# An antibody against a RelE/ParE family toxin, one side chain at a time

Our target was a RelE/ParE family toxin from a type II toxin-antitoxin system of Moorena. The modelled site combined several helices, a patch of strands and the tail at the end of the chain.

The target sequence was: MTFSMQKSALFMRQWRDYAQNYKNRAGVDVAERFIAAVEQALDFIKNNPYACALYDAGEGYEDLQVYQFRKWRLQGFPHAVLFRLEDNATILVEVLYAHKMHIPSRLMSDMEGI

The starting binder was an antibody Fv: VH: QVQLVQSGAEVKKPGSSVKVSCKASGYNFIVNDISWVRQAPGQGLEWMGRIAIGLSKTNYAQKFQGRVTITADKSTSTAYMELSSLRSEDTAVYYCARSPRILRLDAPLDYWGQGTTVTVSS VL: QSVLTQPPSASGTPGQRVTISCSGSSSNIGDGAVNWYQQLPGTAPKLLIYDNNQRPRGVPDRFSGSKSGTSASLAISGLQSEDEADYYCAAADDSLRSIVFGGGIKLTVL

Computed backbone of the complex, before any changes:
Amino acid sequence: MTFSMQKSALFMRQWRDYAQNYKNRAGVDVAERFIAAVEQALDFIKNNPYACALYDAGEGYEDLQVYQFRKWRLQGFPHAVLFRLEDNATILVEVLYAHKMHIPSRLMSDMEGI
Amino acid sequence: QVQLVQSGAEVKKPGSSVKVSCKASGYNFIVNDISWVRQAPGQGLEWMGRIAIGLSKTNYAQKFQGRVTITADKSTSTAYMELSSLRSEDTAVYYCARSPRILRLDAPLDYWGQGTTVTVSS
Amino acid sequence: QSVLTQPPSASGTPGQRVTISCSGSSSNIGDGAVNWYQQLPGTAPKLLIYDNNQRPRGVPDRFSGSKSGTSASLAISGLQSEDEADYYCAAADDSLRSIVFGGGIKLTVL
């Protein structure tokens, strides 16, 4: 089964911002490794979307369950990609979050507003 | 097939309210947003607001804040837009449109209803 | 007054390439994605381009979009008579907390 992949504008901005921050703080080599880690995660998700676990946001965040987010962690970096599937044909890559965030509250905030 | 079917045309007096319905089919209603956009005769498109149905959360354009109410009935897959205190300037075609399940208003409006003509005249 | 600026009209002949512009600001186009809508006379708008340059399924590849700074462009190659329509750009505006549209550009095919 072949999936198409669409990336949200928010995800793309987060990707650029994290990479720029690594470049500024740790140099070009680390930023390039981060970019490659995101590309590898997206490639894995595209080829194995069901191997990525359904995200359980926990008590108090049950409204998120209807969206069926899946989560995949980057190798070598403390970040995760959250994505959804549409009609078993399209992967919707929604956000790139650092693990230190309280992901359920940040995801709710990003879902509620402009 | 994604489809948004709106209620029929309405003629209203100034000061009254109108409630337009938008029945969705062919997709998962709850995990997609509905926006409402209007178009006055000979004019451009104007966004009024949206509902994130799965969260039961709304955002309204400032111009309509206090006059517009957007709701959804999950059991019938139907969204509603109610505009109160109607004026002649509210004469327009009112569209519902689906936003994909994404996080911000920069999402495209990928499927549109056929439009509902609302005429406000004394 | 539309927040995004488009010329009111453009024209071309069948087979030509036309470019339709859209000008915004840092609070909208400069910081976010641009979507384009086609509205044929007497019909609802239709999504034509999303996320600056992506085509939905069923939109011919002769339609293309681009974005640079606070401006966006829609290009139509191999112009056809059925392309005669109004075209709207749209973006989210952070300061208005709204979707904003261009005023629309009427494309005439001669």
């Amino acid at each position: 089964m072949t999936f198409s992949m669409q990336k949200s504008a928010l995800f793309m901005r987060q990707w650029r911002d994290y990479a720029q921050n690594y470049k500024n703080r740790a140099g070009v080599d680390v930023a390039e490794r981060f970019i490659a880690a995101v590309e590898q995660a997206l490639d894995f998700i595209k080829n194995n979307p069901y191997a990525c676990a359904l995200y359980d946001a926990g008590e108090g965040y049950e409204d998120l369950q209807v969206y069926q987010f899946r989560k995949w962690r980057l190798q070598g970096f403390p970040h995760a990609v959250l994505f959804r599937l549409e009609d078993n044909a399209t992967i919707l890559v929604e956000v790139l979050y650092a693990h230190k965030m309280h992901i359920p509250s940040r995801l709710m905030s990003d879902m509620e507003g402009i | 097939q994604v489809q948004l079917v709106q209620s029929g045309a309405e003629v209203k007096k100034p000061g009254s309210s109108v409630k337009v319905s938008c029945k969705a089919s062919g997709y998962n209603f709850i995990v997609n947003d509905i926006s409402w956009v209007r178009q006055a005769p000979g004019q451009g498109l104007e966004w009024m607001g949206r509902i994130a149905i799965g969260l039961s959360k709304t955002n309204y354009a400032q111009k309509f804040q206090g006059r517009v109410t957007i709701t959804a009935d999950k059991s019938t897959s139907t969204a509603y837009m109610e505009l109160s205190s109607l004026r002649s300037e509210d004469t327009a075609v009112y569209y519902c449109a689906r936003s994909p399940r994404i996080l911000r208003l920069d999402a495209p409006l990928d499927y549109w209803g056929q439009g509902t003509t609302v005429t406000v005249s004394s | 007054q539309s927040v995004l600026t488009q010329p009111p009209s453009a024209s071309g002949t069948p087979g030509q390439r036309v470019t339709i512009s859209c000008s915004g600001s840092s609070s909208n186009i400069g910081d976010g994605a641009v979507n384009w809508y086609q509205q044929l006379p007497g019909t609802a708008p239709k999504l034509l381009i999303y996320d600056n340059n992506q085509r939905p399924r069923g939109v011919p590849d002769r339609f293309s979009g681009s974005k640079s700074g606070t401006s966006a462009s829609l290009a139509i190659s191999g112009l056809q008579s059925e392309d005669e329509a109004d075209y709207y750009c749209a973006a989210a505006d952070d300061s208005l907390r709204s979707i904003v549209f261009g005023g629309g550009i009427k494309l005439t095919v001669l």

Residues were numbered sequentially along each chain. Every structure and outcome here came from computational prediction, and none was measured in an assay.

## CDR-H3 and its neighboring loops

We began with I to P at heavy-chain position 102, and the predicted effect on binding was neutral. Isoleucine had only grazed target R84 and E94, and proline made similarly faint contact with target Y67, R84 and M111. Heavy-chain K57 gained a salt bridge to target E112. With little packing to lose, the position apparently tolerated a rigid ring. The parent sequence, meaning the best design so far, stayed as it was.

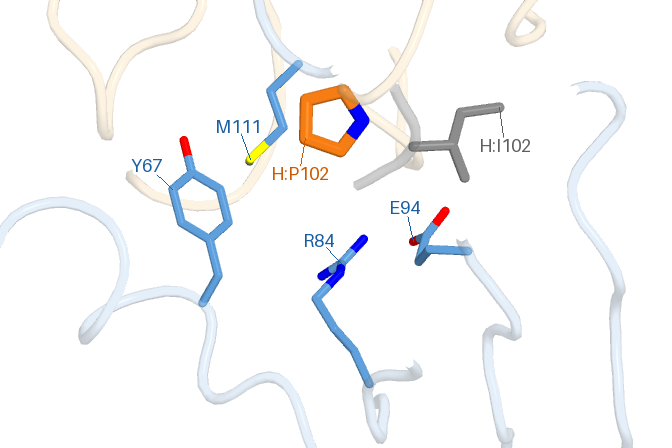
I to P at heavy-chain position 102, with the old side chain in gray, the new one in orange and target Y67, R84, E94 and M111 in blue. Here and below, any dashes link polar atoms that lie close in one sampled model; some don't hold up in repeat predictions, and the text doesn't count them.

The next variant paired R to L at heavy-chain position 50 with I to R at heavy-chain position 102, and the thing to know is that it weakened the predicted interaction. The new arginine formed a salt bridge with target E86 and leaned on target L92. Leucine, however, could not replace the hydrogen bond from heavy-chain R50 to the backbone of target E112, and merely brushed target I114. That loss may have outweighed the gain, though neither substitution was tested alone. Both were dropped.

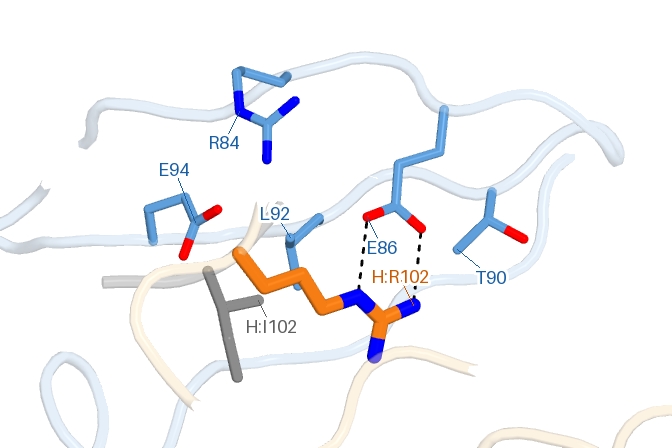
I to R at heavy-chain position 102, with target R84, E86, L92 and E94.

Changing V to Y at heavy-chain position 31, within CDR-H1, strongly disfavored modelled binding. Valine had rested against target V66 and Y67, whereas the tyrosine variant could not be placed reliably. Perhaps the ring was too large for that spot, but there were no trustworthy contacts to confirm it. Valine stayed.

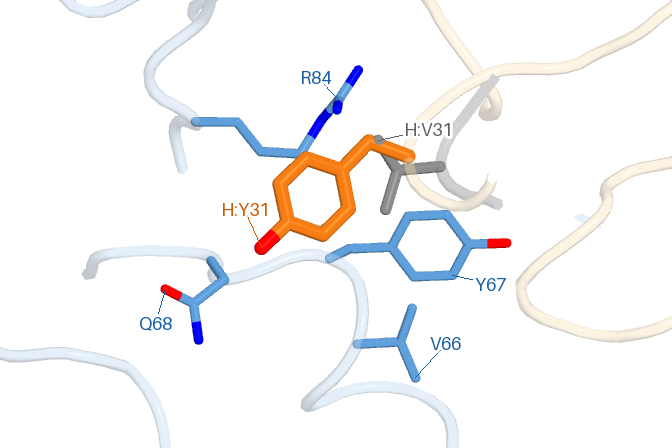
V to Y at heavy-chain position 31, with target V66, Y67, Q68 and R84.

For D to S at heavy-chain position 106, in CDR-H3, the predicted effect was favorable. Aspartate had scarcely reached target A9, and serine made no lasting contact, so the local contacts did not explain the result. Elsewhere, heavy-chain W47 and R50 settled against target I114 and heavy-chain L55 against target D63, while heavy-chain G54 lost its backbone hydrogen bond to target Y67. Removing the charge may have let the loops seat differently. This variant became the parent sequence.

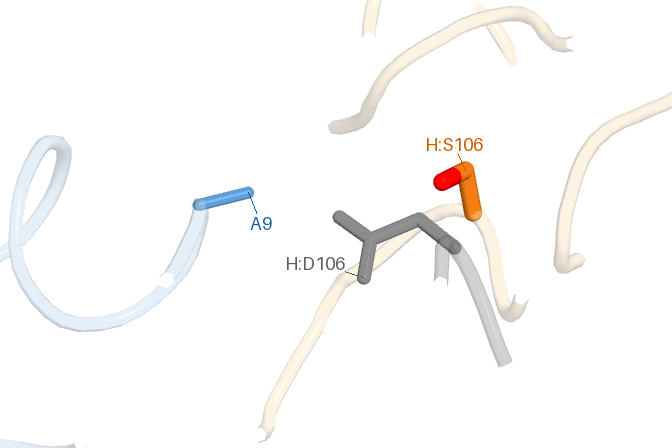
D to S at heavy-chain position 106, with target A9.

## The surface around target Y67

What mattered about V to P at heavy-chain position 31 was that it weakened the computed interaction. Valine had covered both V66 and Y67 of the target, but proline held only Y67. Its ring is also nonpolar, so shape or backbone restraint was the likelier problem. The substitution was set aside.

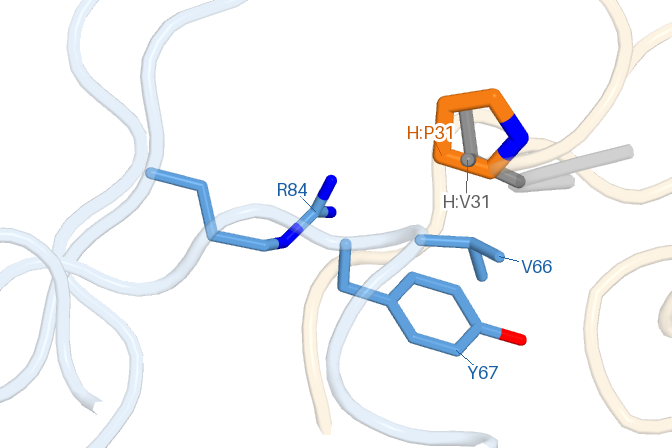
V to P at heavy-chain position 31, with target V66, Y67 and R84.

Within CDR-H2, G to D at heavy-chain position 54 heavily disfavored predicted binding. Glycine had lain at the edge of contact with target D63, V66 and Y67. With aspartate, no dependable arrangement of the complex emerged. Crowding, or repulsion from target D63, could have been responsible, and glycine was retained.

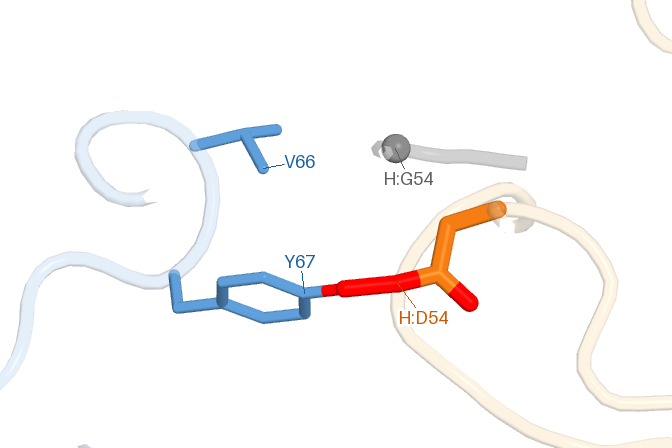
G to D at heavy-chain position 54, with target V66 and Y67.

Then came R to H at heavy-chain position 101, in CDR-H3, with an unfavorable predicted effect. Arginine had stretched along target Y67 and M111 and donated hydrogen bonds to the backbone of target M111 and G113. Histidine preserved the M111 contacts and a backbone hydrogen bond to target R84, but gave up Y67 and G113. The shorter side chain probably could not span the same surface. Despite new salt bridges elsewhere, the variant was not kept.

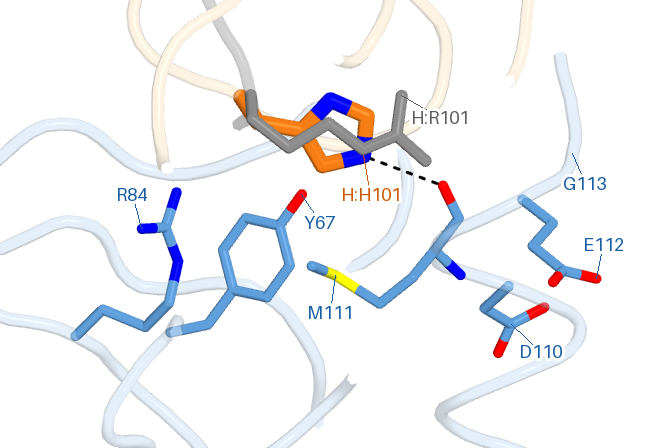
R to H at heavy-chain position 101, with target Y67, R84, M111 and G113.

The point about R to Y at heavy-chain position 101 was that it also weakened the modelled interaction. Tyrosine traded the arginine's partners for a hydrogen bond to target Q6 and packing against target Q6 and L92. Taken with histidine, this suggested that a long, flexible, positive side chain suited the position better than a ring. Arginine remained.

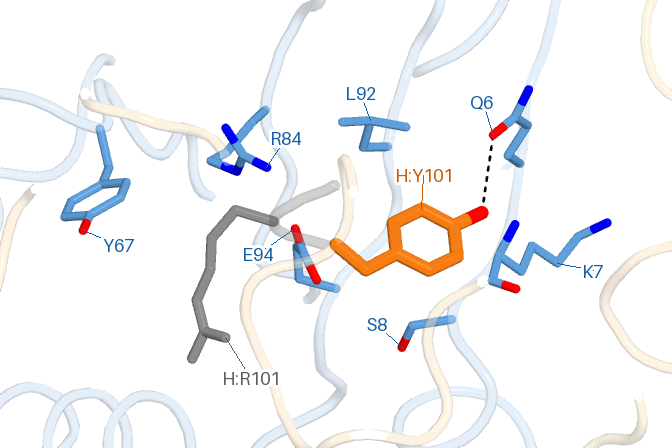
R to Y at heavy-chain position 101, with target Q6, Y67, R84 and L92.

Back in CDR-H2, G to H at heavy-chain position 54 strongly disfavored computed binding. Where glycine had skimmed target D63, V66 and Y67, histidine left the binder's placement uncertain. Since aspartate had done the same, negative charge alone could not account for both results. More plausibly, the loop needed the small size or backbone freedom of glycine, which stayed.

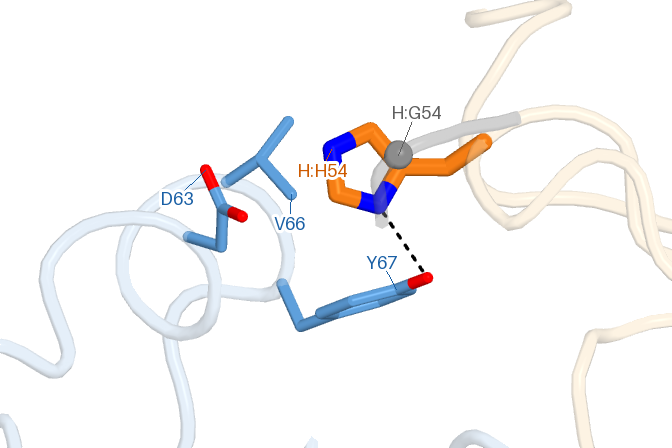
G to H at heavy-chain position 54, with target D63, V66 and Y67.

## The target's strands and adjoining helices

For Y to P at light-chain position 50, in the framework, the expected effect on binding was neutral. Tyrosine had just reached target Q6, and proline had no consistent partner. Heavy-chain A107 also lost its packing against target I114. The tyrosine seemed to contribute little to the interface, and the parent sequence was unchanged.

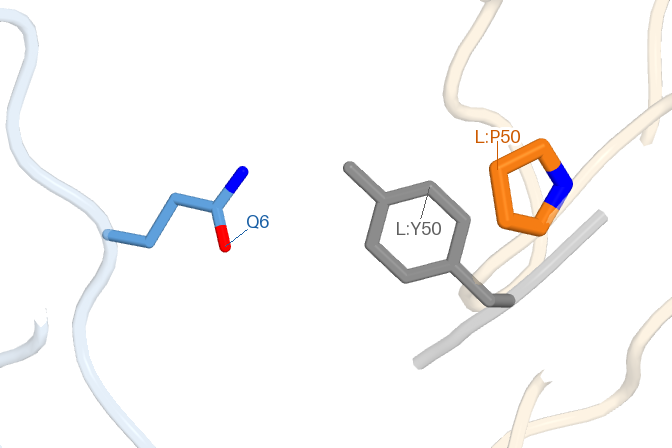
Y to P at light-chain position 50, with target Q6.

Another variant combined A to L at heavy-chain position 52 with L to F at heavy-chain position 103, and the thing to remember is that it strengthened the predicted interaction. In CDR-H2, alanine had made no stable contact, whereas leucine reached target M111 and E112. In CDR-H3, phenylalanine kept the old leucine's packing against target L10, E94, D110 and M111 and extended it to V95 and L107. Its backbone also gained hydrogen bonds with the backbone of target A9 and L10.

Both larger side chains plausibly filled spare room along a partly nonpolar surface, but the credit could not be divided between them. Both entered the parent sequence.

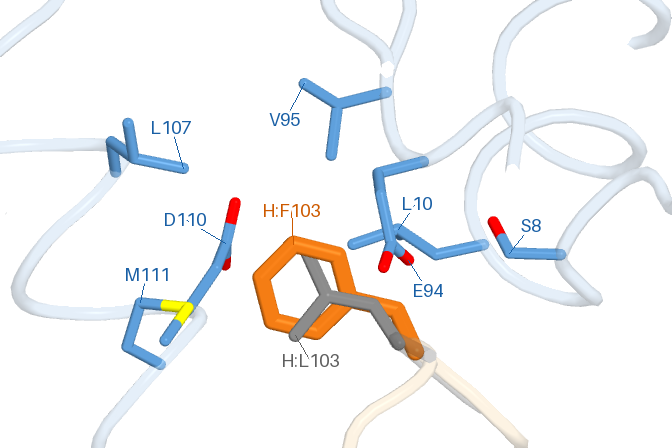
L to F at heavy-chain position 103, with target L10, E94, V95, L107, D110 and M111.

## The target's tail and the surrounding antibody loops

Within CDR-H2 and CDR-L3, L to I at heavy-chain position 52 and A to L at light-chain position 92 together had a neutral influence on predicted binding. Isoleucine held on to target E112 but lost M111, while the light-chain leucine lay against target I114 just as alanine had. The two effects might have been small, or might have cancelled. Neither substitution was carried forward.

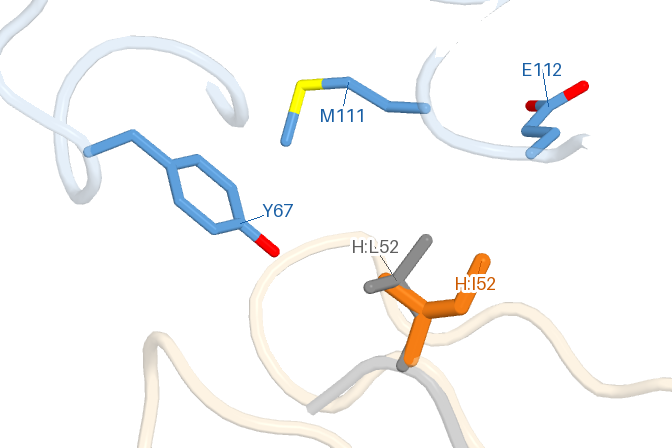
L to I at heavy-chain position 52, with target Y67, M111 and E112.

Next was N to M at heavy-chain position 59, in CDR-H2, and its computed effect was neutral. Both side chains rested against target I114, suggesting that either a polar or a nonpolar residue could supply that contact. Heavy-chain F103 lost its backbone hydrogen bond with target L10 without an evident cost. The parent sequence kept asparagine.

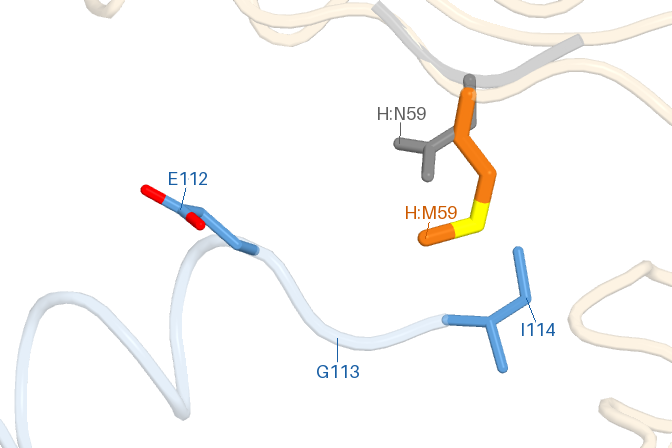
N to M at heavy-chain position 59, with target E112, G113 and I114.

The thing to know about I to L at light-chain position 99, in CDR-L3, is that it strengthened the modelled interaction. Both isomers only brushed target I114, so direct contact offered no explanation. Further away, heavy-chain R50 and N59 gained hydrogen bonds to the backbone of target M111 and E112, respectively, and heavy-chain V31 gained packing against target V66. Meanwhile, heavy-chain K57 lost its salt bridge to target E112, and heavy-chain R101 let go of target Y67 and R84. The altered branching may have shifted how the neighboring loops sat. This variant became the parent sequence.

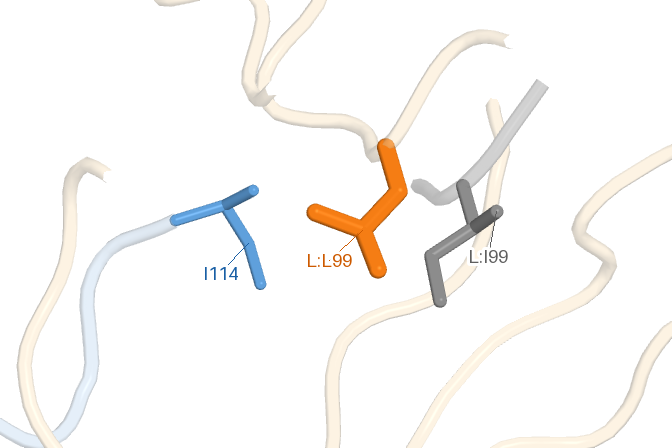
I to L at light-chain position 99, with target I114.

Within CDR-H3, R to L at heavy-chain position 104 greatly disfavored predicted binding. Arginine had lain against target L10, G113 and I114, and had held target D110 through both a salt bridge and a backbone hydrogen bond. Leucine kept no steady hold on the target, and heavy-chain W47 and R50 lost contacts with the tail. Although the arginine sat near the positive charges of target R13 and R106, its anchoring role apparently outweighed any repulsion. It stayed.

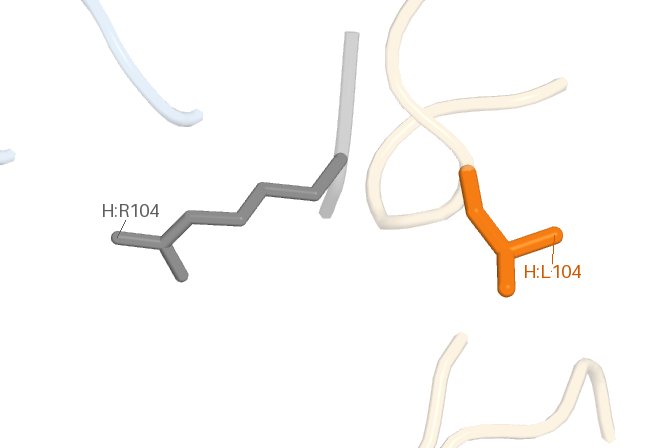
R to L at heavy-chain position 104, with the parent binder laid onto the variant's pose.

For V to S at heavy-chain position 31, the predicted effect was strongly unfavorable. Serine retained target Y67 and made a backbone hydrogen bond to target R84, but lost the valine's contact with target V66. Heavy-chain R50 also lost its hydrogen bond to the backbone of target E112. Alongside tyrosine and proline, this suggested that the position needed a compact, branched, nonpolar side chain. Valine was kept.

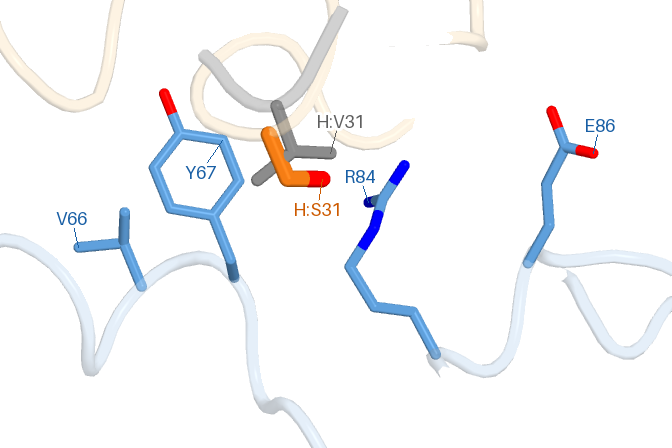
V to S at heavy-chain position 31, with target V66, Y67, R84 and E86.

## The whole interface

The best design carried A to L at heavy-chain position 52, L to F at heavy-chain position 103, D to S at heavy-chain position 106 and I to L at light-chain position 99. Its predicted binding was far better than that of the starting design, and its interface was modelled with confidence.

Its sequence was: VH: QVQLVQSGAEVKKPGSSVKVSCKASGYNFIVNDISWVRQAPGQGLEWMGRILIGLSKTNYAQKFQGRVTITADKSTSTAYMELSSLRSEDTAVYYCARSPRIFRLSAPLDYWGQGTTVTVSS VL: QSVLTQPPSASGTPGQRVTISCSGSSSNIGDGAVNWYQQLPGTAPKLLIYDNNQRPRGVPDRFSGSKSGTSASLAISGLQSEDEADYYCAAADDSLRSLVFGGGIKLTVL

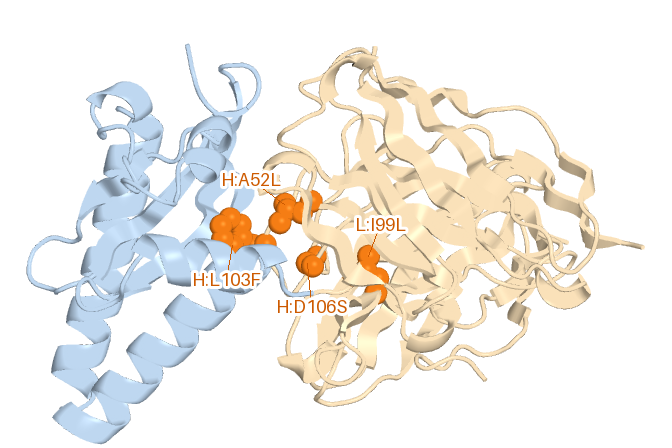
The whole final complex, with the target in pale blue, the binder in pale orange and the side chains that differ from the start as orange spheres.

So what did this target want from a binder? In CDR-H3, the predictions favored arginine at heavy-chain position 104, paired with target D110, and arginine over either ring tried at position 101. They favored heavy-chain F103 and L52 as a pair, placing nonpolar bulk against target L10, V95, L107 and M111. The target's tail was held by heavy-chain R50, which donated hydrogen bonds to its backbone, and by packing around target I114. Beside target V66 and Y67, the preference was for valine at heavy-chain position 31 and glycine at position 54.

The predictions also favored serine at heavy-chain position 106 and leucine at light-chain position 99, probably through indirect effects. They argued against adding a side chain at heavy-chain position 54, putting a bulky, polar or backbone-constraining residue at heavy-chain position 31, or removing the arginine at heavy-chain position 104 simply because like charges lay nearby.